# A nanobody against UPF0311 protein HOC_18494

An arginine, long and positively charged, sits in a loop of the bacterial UPF0311 protein HOC_18494. Together with nearby strands and an alanine-rich helix, it formed the site addressed by a 125-residue nanobody.

Target sequence: MQLVPLLTFRNELAAVQPIGDTPFGHRITYIIGEGRFEGERLRGRILPGGGDWMIKGANGLARLDVRKTFATDDDALIHVTYTGLYKFNDEVDARLAAGHDCEFGETLFLSQMQFETSHPEYAWLNETLAIGEGRETRTGVEYRVFAIDPLLQ

Starting nanobody: QVQLVESGGGSVQAGGSLRLSCAASGYTVSNYNNGWFRQAPGKEREGVAALVIANGNTYYADSVKGRFTVSLDNAKNTVYLQMNSLKPEDTALYYCAAAPVGYYNVFEESDYDYWGQGTQVTVSA

Co-folded model of the target and the binder:
């Protein structure tokens, strides 16, 4: 198998809901605002109202748990689901607090992504698994997303 | 109808402590980034402390690290600034402020949407 570029996306946060320390970990729910995605085969908007039901455990290691909707420029709707790992660290947090975006690879920020749509033009996404590499921006997140090509014969 | 009202200012001798309060109405303090700024006579307003909700972290200017602590109380919809080991250089008008979600430059006052009227802190030698 090999990784092939699928798309990049960037979205803003619309709200943060700090549930706090629970018996299961430190919970923060992020409400996803608007954004855009772009790749060779699809491009469009990220619709507001998605969420990340993030939970932080020991040593700054967090699990991401995200659902959102992509709307293509030709009006297809795509349900996007991903889980992942993020590592909080003091250097990244300080950079964000000083008003700078972070760069890819400055901390562990990886997700596994799945797609679902009924639109015939994008039905190939229903059979696509992808890996995303993320970075934090001042107002949200950016991902580079790579499809897994199984190299079937 | 968003309002921020500071209280708890006053006069104190060097080495003393004060706790400032910022009572918020029209928004929930745990849904915004919350910051404290100060303006000393003849100087520009500067950021001193901030609480960023996206990661739950607090940030401090170098001049106050280890002496000031920002916190919040959701039940009272109030943000606090605990100021210990006060110095004459801490004499200023102190403001609380609130900003939209996300990671902003926490000490950039143009990134904050809502401001209080300020409370005076005077530290005598």
């Amino acid at each position: 198998m090999q990784l092939v570029p699928l798309l990049t996306f960037r979205n803003e946060l619309a709200a943060v809901q700090p549930i706090g320390d629970t018996p299961f970990g430190h919970r923060i729910t992020y409400i996803i605002g608007e954004g855009r995605f772009e790749g060779e085969r699809l491009r469009g908007r990220i619709l507001p109202g998605g969420g990340d039901w993030m939970i932080k455990g020991a040593n700054g290691l967090a699990r991401l748990d995200v659902r959102k909707t992509f709307a293509t420029d030709d009006d297809a709707l795509i349900h996007v689901t991903y889980t992942g790992l993020y590592k909080f660290n003091d250097e990244v947090d300080a950079r964000l607090a000083a008003g700078h975006d972070c760069e890819f690879g400055e901390t562990l920020f990886l997700s596994q992504m799945q797609f679902e749509t009924s639109h015939p033009e994008y039905a190939w996404l229903n059979e696509t698994l992808a890996i995303g590499e993320g970075r934090e921006t001042r107002t949200g997140v950016e991902y580079r997303v790579f499809a897994i090509d199984p190299l079937l014969q | 109808q968003v309002q921020l009202v500071e209280s708890g200012g006053g006069s104190v001798q060097a080495g003393g402590s004060l706790r400032l309060s910022c009572a918020a109405s029209g928004y929930t303090v745990s849904n915004y980034n919350n910051g404290w700024f100060r303006q000393a006579p003849g100087k520009e307003r500067e950021g001193v402390a901030a609480l960023v909700i996206a990661n739950g972290n607090t940030y401090y200017a170098d001049s106050v690290k280890g002496r000031f602590t920002v916190s919040l109380d959701n039940a009272k919809n109030t943000v606090y600034l605990q100021m210990n080991s006060l110095k004459p250089e801490d004499t200023a008008l102190y403001y609380c402020a609130a900003a939209p979600v996300g990671y902003y430059n926490v000490f950039e006052e143009s990134d904050y949407d809502y401001w209080g009227q300020g409370t005076q802190v005077t530290v005598s030698a």

All structures were generated by a model, and all effects on binding were predicted from them rather than measured. Numbering runs sequentially along each chain, without an antibody scheme. Every swap was made in the nanobody, and each mutant was compared with its parent, the best design up to that point.

## Tyr59 to Phe

Tyr59, in the binding loop CDR2, lay against the target's helix at Asp93 and Ala97 and hydrogen-bonded to the Asp93 backbone. The predicted effect of Phe was neutral, and the parent stayed. The mutant's placement was uncertain, but the result suggested that the hydroxyl was dispensable.

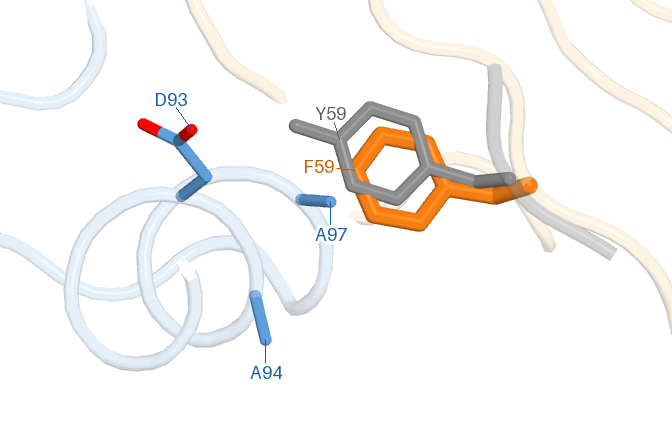
Tyr59 to Phe beside Asp93, Ala94 and Ala97, with the old side chain gray, the new one orange and target residues blue. These views use one predicted model apiece and draw its polar contacts as dashes; the discussion ignores those that don't recur across predictions.

## Gly102 to Asp

Gly102, in CDR3, grazed the target's Arg138 and Thr139. Introducing Asp was predicted to lower binding. No reliable pose emerged, and the nearby positive charge was apparently not enough to make an acid welcome.

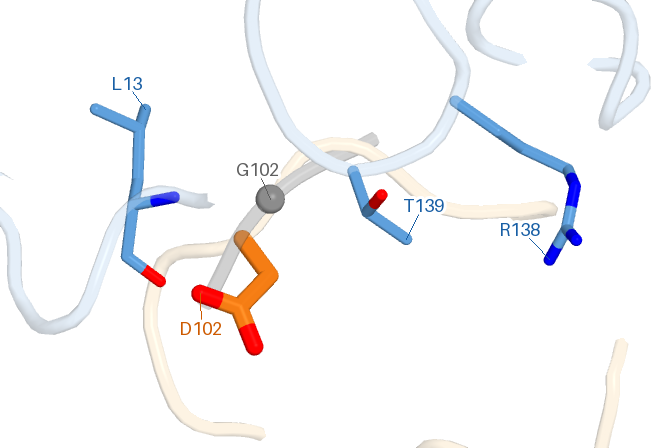
Gly102 to Asp near the target's Leu13, Arg138 and Thr139.

## Asp111 to Ser

Asp111, in CDR3, made only slight contact with the target's Arg138. When Ser replaced it, predicted affinity held, and the swap was not kept. Ser111 found no lasting partner, while the nanobody's Ser30 settled against the target's Pro18. The acid seemed to contribute little in this parent.

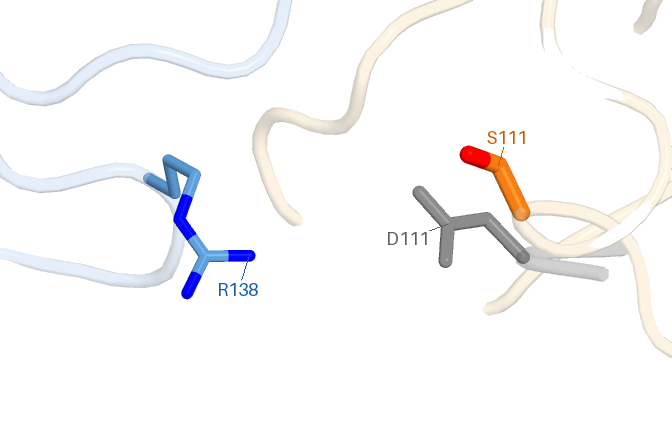
Asp111 to Ser near the target's Arg138.

## Gly102 to Arg

Arg was placed at the glycine bordering the target's Arg138 and Thr139. This mutant was predicted to bind less tightly than the parent and could not be placed reliably. Since both charges lost ground, the position may have needed glycine's small size or backbone freedom.

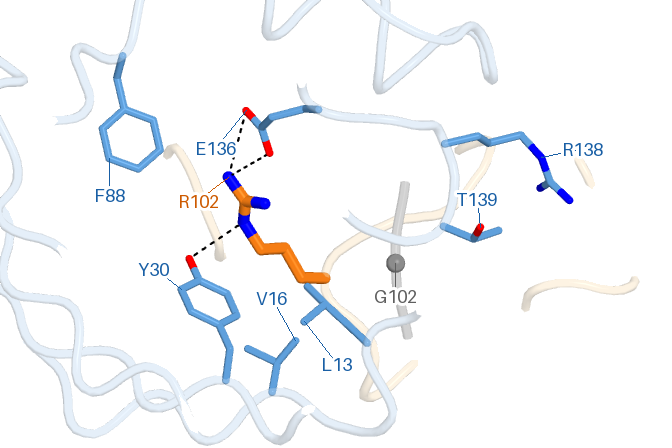
Gly102 to Arg among target residues including Leu13, Glu136 and Arg138.

## Tyr59 to Ser

Ser replaced the ring resting on the target's Asp93 and Ala97. The prediction was unfavorable, with no dependable pose. Set beside Phe, this implied that a short hydroxyl side chain could not replace a broad ring covering the helix.

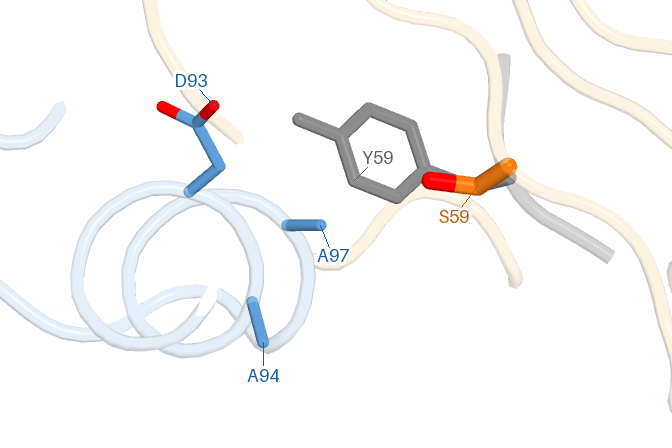
Tyr59 to Ser beside the target's Asp93, Ala94 and Ala97.

## Val106 to Thr

Val106, in CDR3, packed against the target's Ala97, and their backbones shared a hydrogen bond. Introducing Thr was expected to weaken binding, and the pose was uncertain. Thr has nearly valine's shape, so its polar hydroxyl was probably a poor match for alanine's methyl group.

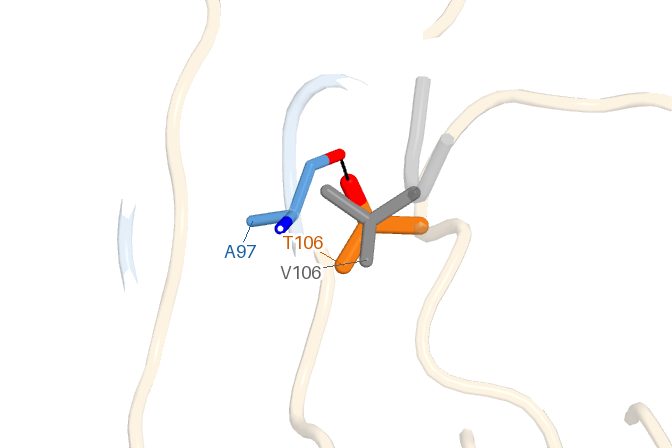
Val106 to Thr beside the target's Ala97.

## Tyr59 to Asp

Asp replaced the tyrosine contacting the target's Asp93 and Ala97. With this swap, predicted affinity fell, and the complex could not be modelled confidently. Losing the ring was the likely cost, perhaps compounded by repulsion from Asp93.

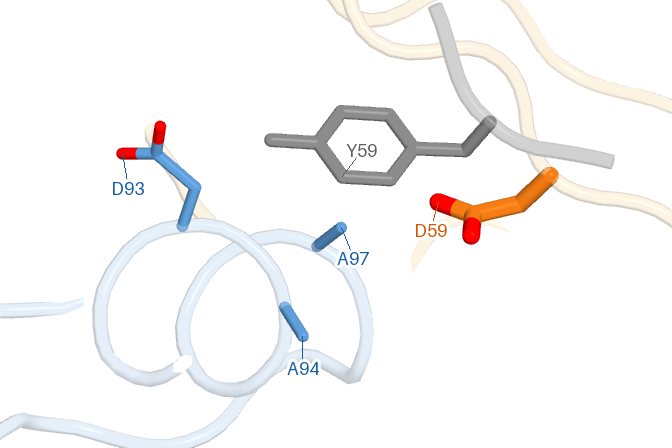
Tyr59 to Asp beside the target's Asp93, Ala94 and Ala97.

## Tyr59 to Lys, Tyr103 to Phe and Asn105 to Pro

Tyr59 covered the helix. In CDR3, Tyr103 contacted the target's Leu96 and Arg138, sharing a backbone hydrogen bond with the latter, and Asn105 met the target's Ala98 and Gly99. The triple mutant was predicted to bind less tightly and had no trustworthy pose. Removing the ring at 59 fitted earlier losses, but no swap could be singled out.

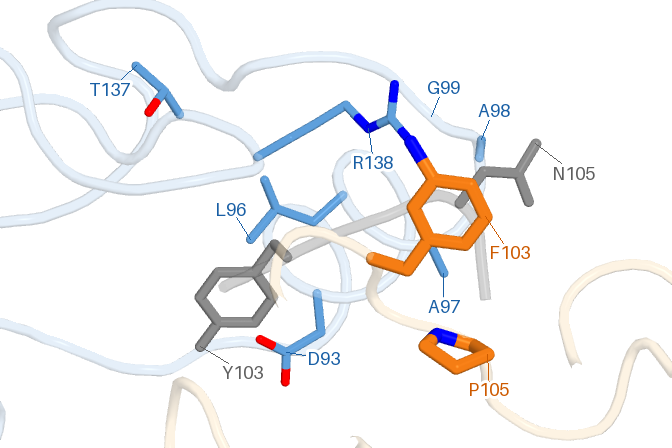
Tyr103 to Phe and Asn105 to Pro near target residues including Leu96, Ala98 and Arg138.

## Tyr104 to Lys

Tyr104, in CDR3, rested on the target's Thr139. Lys was predicted to be unfavorable, and the placement became doubtful. A flexible chain may have been a poor substitute for the ring, particularly with a positive charge near the target's Arg138.

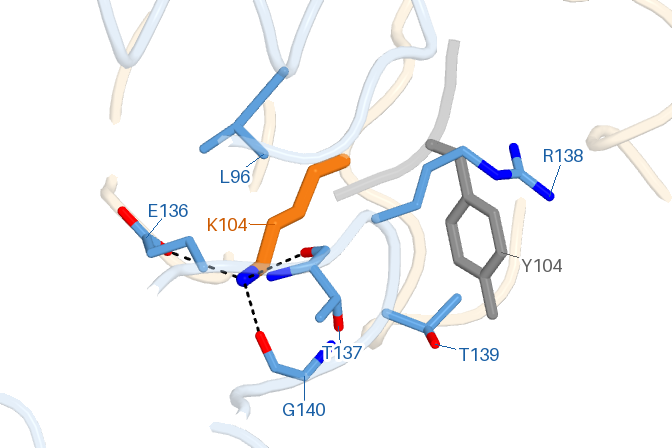
Tyr104 to Lys near target residues including Leu96, Arg138 and Thr139.

## Ile53 to Thr, Ala54 to Lys and Ala99 to Gly

In CDR2, Ile53 touched the target's Val16, and the Ala54 backbone hydrogen-bonded to the target's Tyr30. Ala99, in CDR3, had no stable contact. Introducing all three swaps raised predicted binding, and this mutant became the parent.

Thr53 kept the Val16 contact, Gly99 made none, and Ser30 met the target's Pro18. Lys54 retained the Tyr30 bond, packed against the target's Leu13 and Gly140, formed a salt bridge with Glu136, and hydrogen-bonded to the Thr137 and Gly140 backbones. A long chain ending in a positive charge plausibly suited this partly nonpolar, partly acidic patch, although Lys54 was never tested alone.

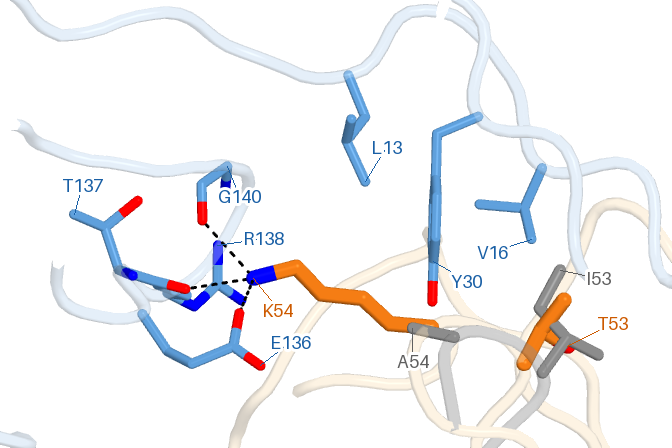
Ala54 to Lys and Ile53 to Thr among target residues including Val16, Tyr30 and Glu136.

## Tyr59 to Asp in the Lys54 parent

Tyr59 still lay on the target's Asp93 and Ala97. When Asp replaced it, predicted affinity fell sharply, and no reliable pose remained. The added contacts elsewhere had apparently not made the ring expendable.

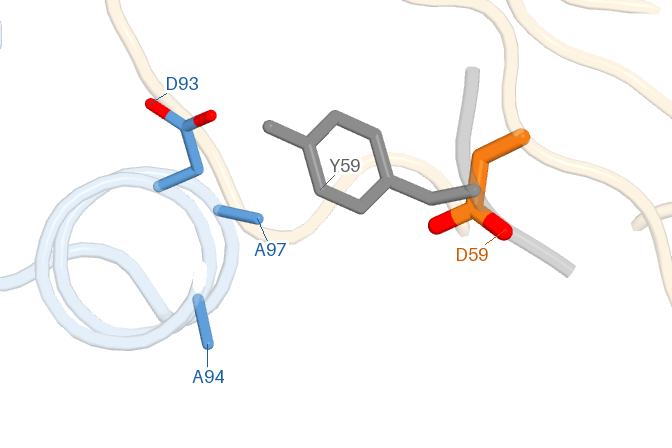
Tyr59 to Asp beside the target's Asp93, Ala94 and Ala97.

## Ser30 to Leu, Asn55 to Trp and Gly102 to His

Ser30, in CDR1, touched the target's Pro18, Asn55, in CDR2, met its Phe88, and Gly102 skirted its Arg138 and Thr139. This mutant was predicted to bind far less tightly and could not be positioned with confidence. All three swaps added bulk, so crowding was plausible, but their effects were inseparable.

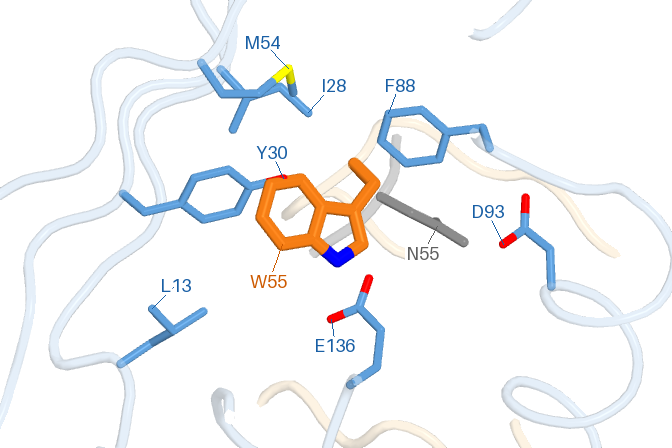
Asn55 to Trp, overlaid on the parent's pose, near target residues including Tyr30, Phe88 and Asp93.

## Asn31 to Met

Asn31, in CDR1, only brushed the target's Val16. The prediction for Met was favorable, and the swap was carried forward. Met31 lightly touched the target's Val16, Gln17 and Pro18, while Val101 gained packing along its Leu13 to Ala15. Ser30 lost its Pro18 packing, and Lys54 lost its bonds to Thr137 and Gly140. The benefit may have come from a shift in seating, since Met31's own contacts explained little.

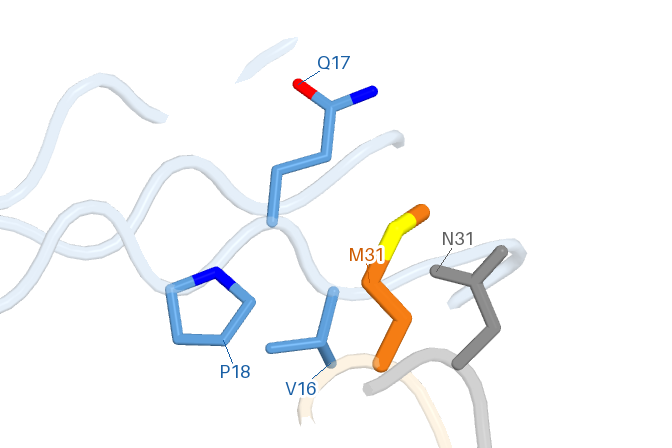
Asn31 to Met near the target's Val16, Gln17 and Pro18.

## Tyr103 to Met

Tyr103 packed against the target's Leu96 and Arg138, with a backbone hydrogen bond to the arginine. Introducing Met left predicted binding intact, and the parent was retained. Met103 merely grazed Arg138, and Val101 lost the target's Ala14, but Tyr104 now packed against Arg138, possibly compensating.

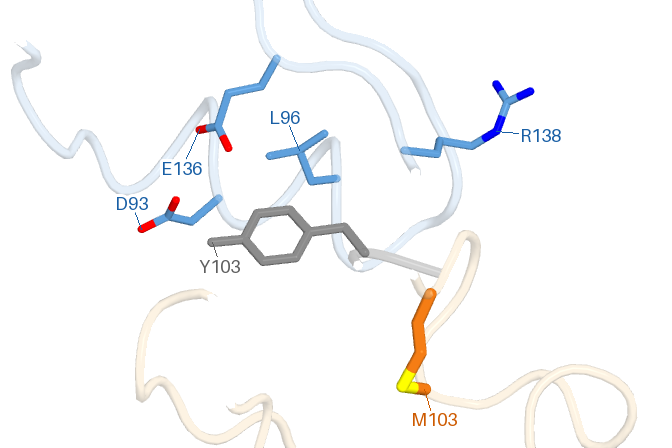
Tyr103 to Met near the target's Asp93, Leu96, Glu136 and Arg138.

## Ser30 to Asn

Ser30 now had only a glancing contact with the target's Pro18. With Asn in its place, predicted affinity held, and the swap was set aside. Asn30 packed against Pro18, but that contact appeared to be worth little.

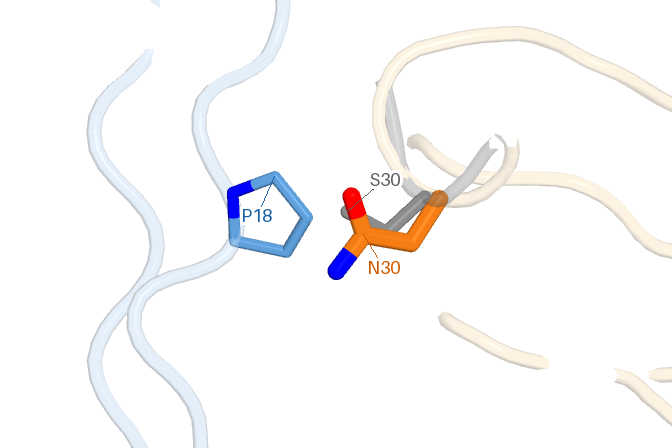
Ser30 to Asn beside the target's Pro18.

## Tyr59 to Lys, Gly102 to Asn and Val106 to Ile

Tyr59 and Val106 both rested on the target's Ala97, while Gly102 brushed its Leu13 and Arg138. This mutant was expected to bind far less tightly, and its pose was unresolved. All three positions had been sensitive before, so Ile106, for example, could not be judged on its own.

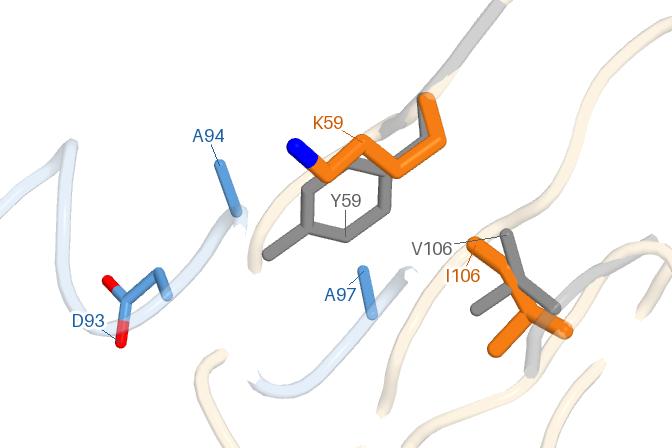
Tyr59 to Lys and Val106 to Ile, overlaid on the parent's pose, beside the target's Asp93, Ala94 and Ala97.

## Val101 to Pro

Val101, in CDR3, lay along the target from Leu13 to Val16. Pro was predicted to be favorable, and this mutant became the parent. Pro101 contacted only Ala15 and Val16 of that stretch. Lys54 regained its Gly140 bond, Tyr59 reached the target's Ala94, and Tyr103 exchanged packing on Arg138 for Glu136, while Asn57 lost a hydrogen bond to the target's Asp93. Proline restricts the backbone and may have held CDR3 in a suitable shape.

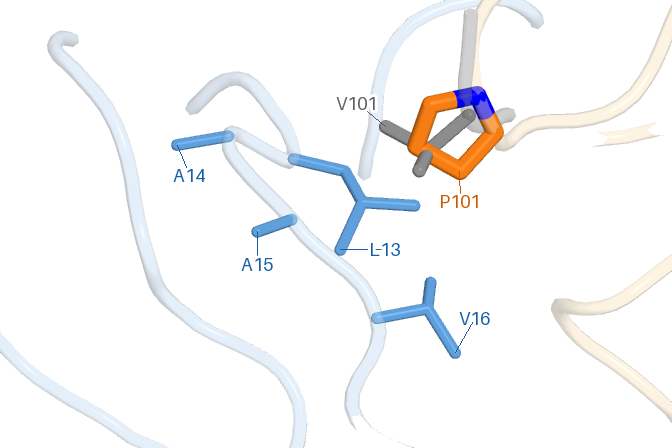
Val101 to Pro beside the target's Leu13, Ala14, Ala15 and Val16.

## Tyr104 to Ser

Tyr104 now lightly touched the target's Leu96 to Gly99 and Arg138. Introducing Ser lowered predicted binding, so the parent stayed. Ser104 kept most of those light contacts, and Tyr103 gained a hydrogen bond to the target's Asp93. The contacts did not explain the loss, though the similar result with Lys suggested that the ring supported the loop.

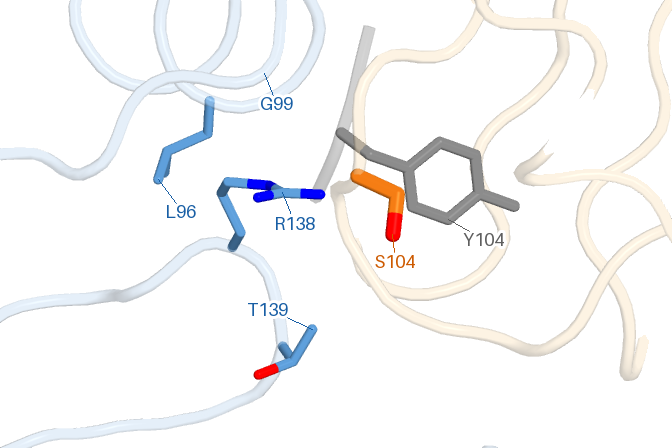
Tyr104 to Ser near the target's Leu96, Gly99, Arg138 and Thr139.

## What the target wants from a binder

The best design carried Met31, Thr53, Lys54, Gly99 and Pro101. It was predicted to bind far better than the starting nanobody, with a confidently modelled interface.

Final nanobody: QVQLVESGGGSVQAGGSLRLSCAASGYTVSMYNNGWFRQAPGKEREGVAALVTKNGNTYYADSVKGRFTVSLDNAKNTVYLQMNSLKPEDTALYYCAAGPPGYYNVFEESDYDYWGQGTQVTVSA

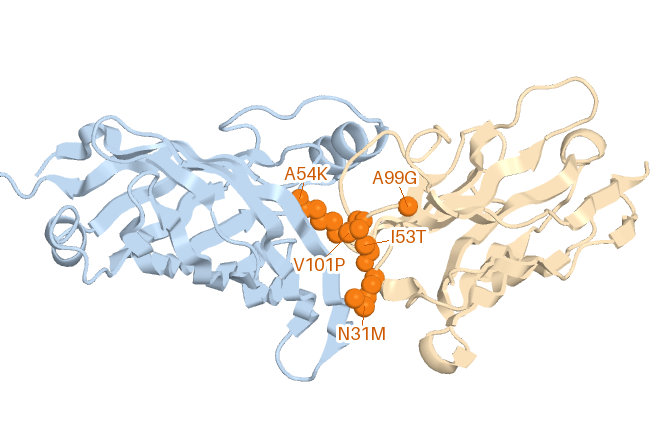
The final complex, with the target pale blue, the nanobody pale orange and side chains that differ from the start as orange spheres.

On the target's helix, the predictions favored an aromatic ring at binder position 59, covering Asp93, Ala94 and Ala97, and nonpolar Val106 against Ala97. Along the target's strand, they favored compact, rigid Pro101 on Ala15 and Val16, with Met31 nearby. Lys54 supplied a long, positive side chain across the target's Leu13 and Tyr30 to Glu136, although its credit was shared with Thr53 and Gly99.

The nanobody's Asn55, Tyr103 and Asn105 added packing on the target's Phe88, Leu96 and Ala98, respectively, and Asp111 ended in a salt bridge with its Arg138. Positions 30, 103 and 111 each tolerated a swap in earlier parents. The predictions argued against small polar or acidic residues at 59, Thr at 106, replacing Gly102, and giving up the ring at 104.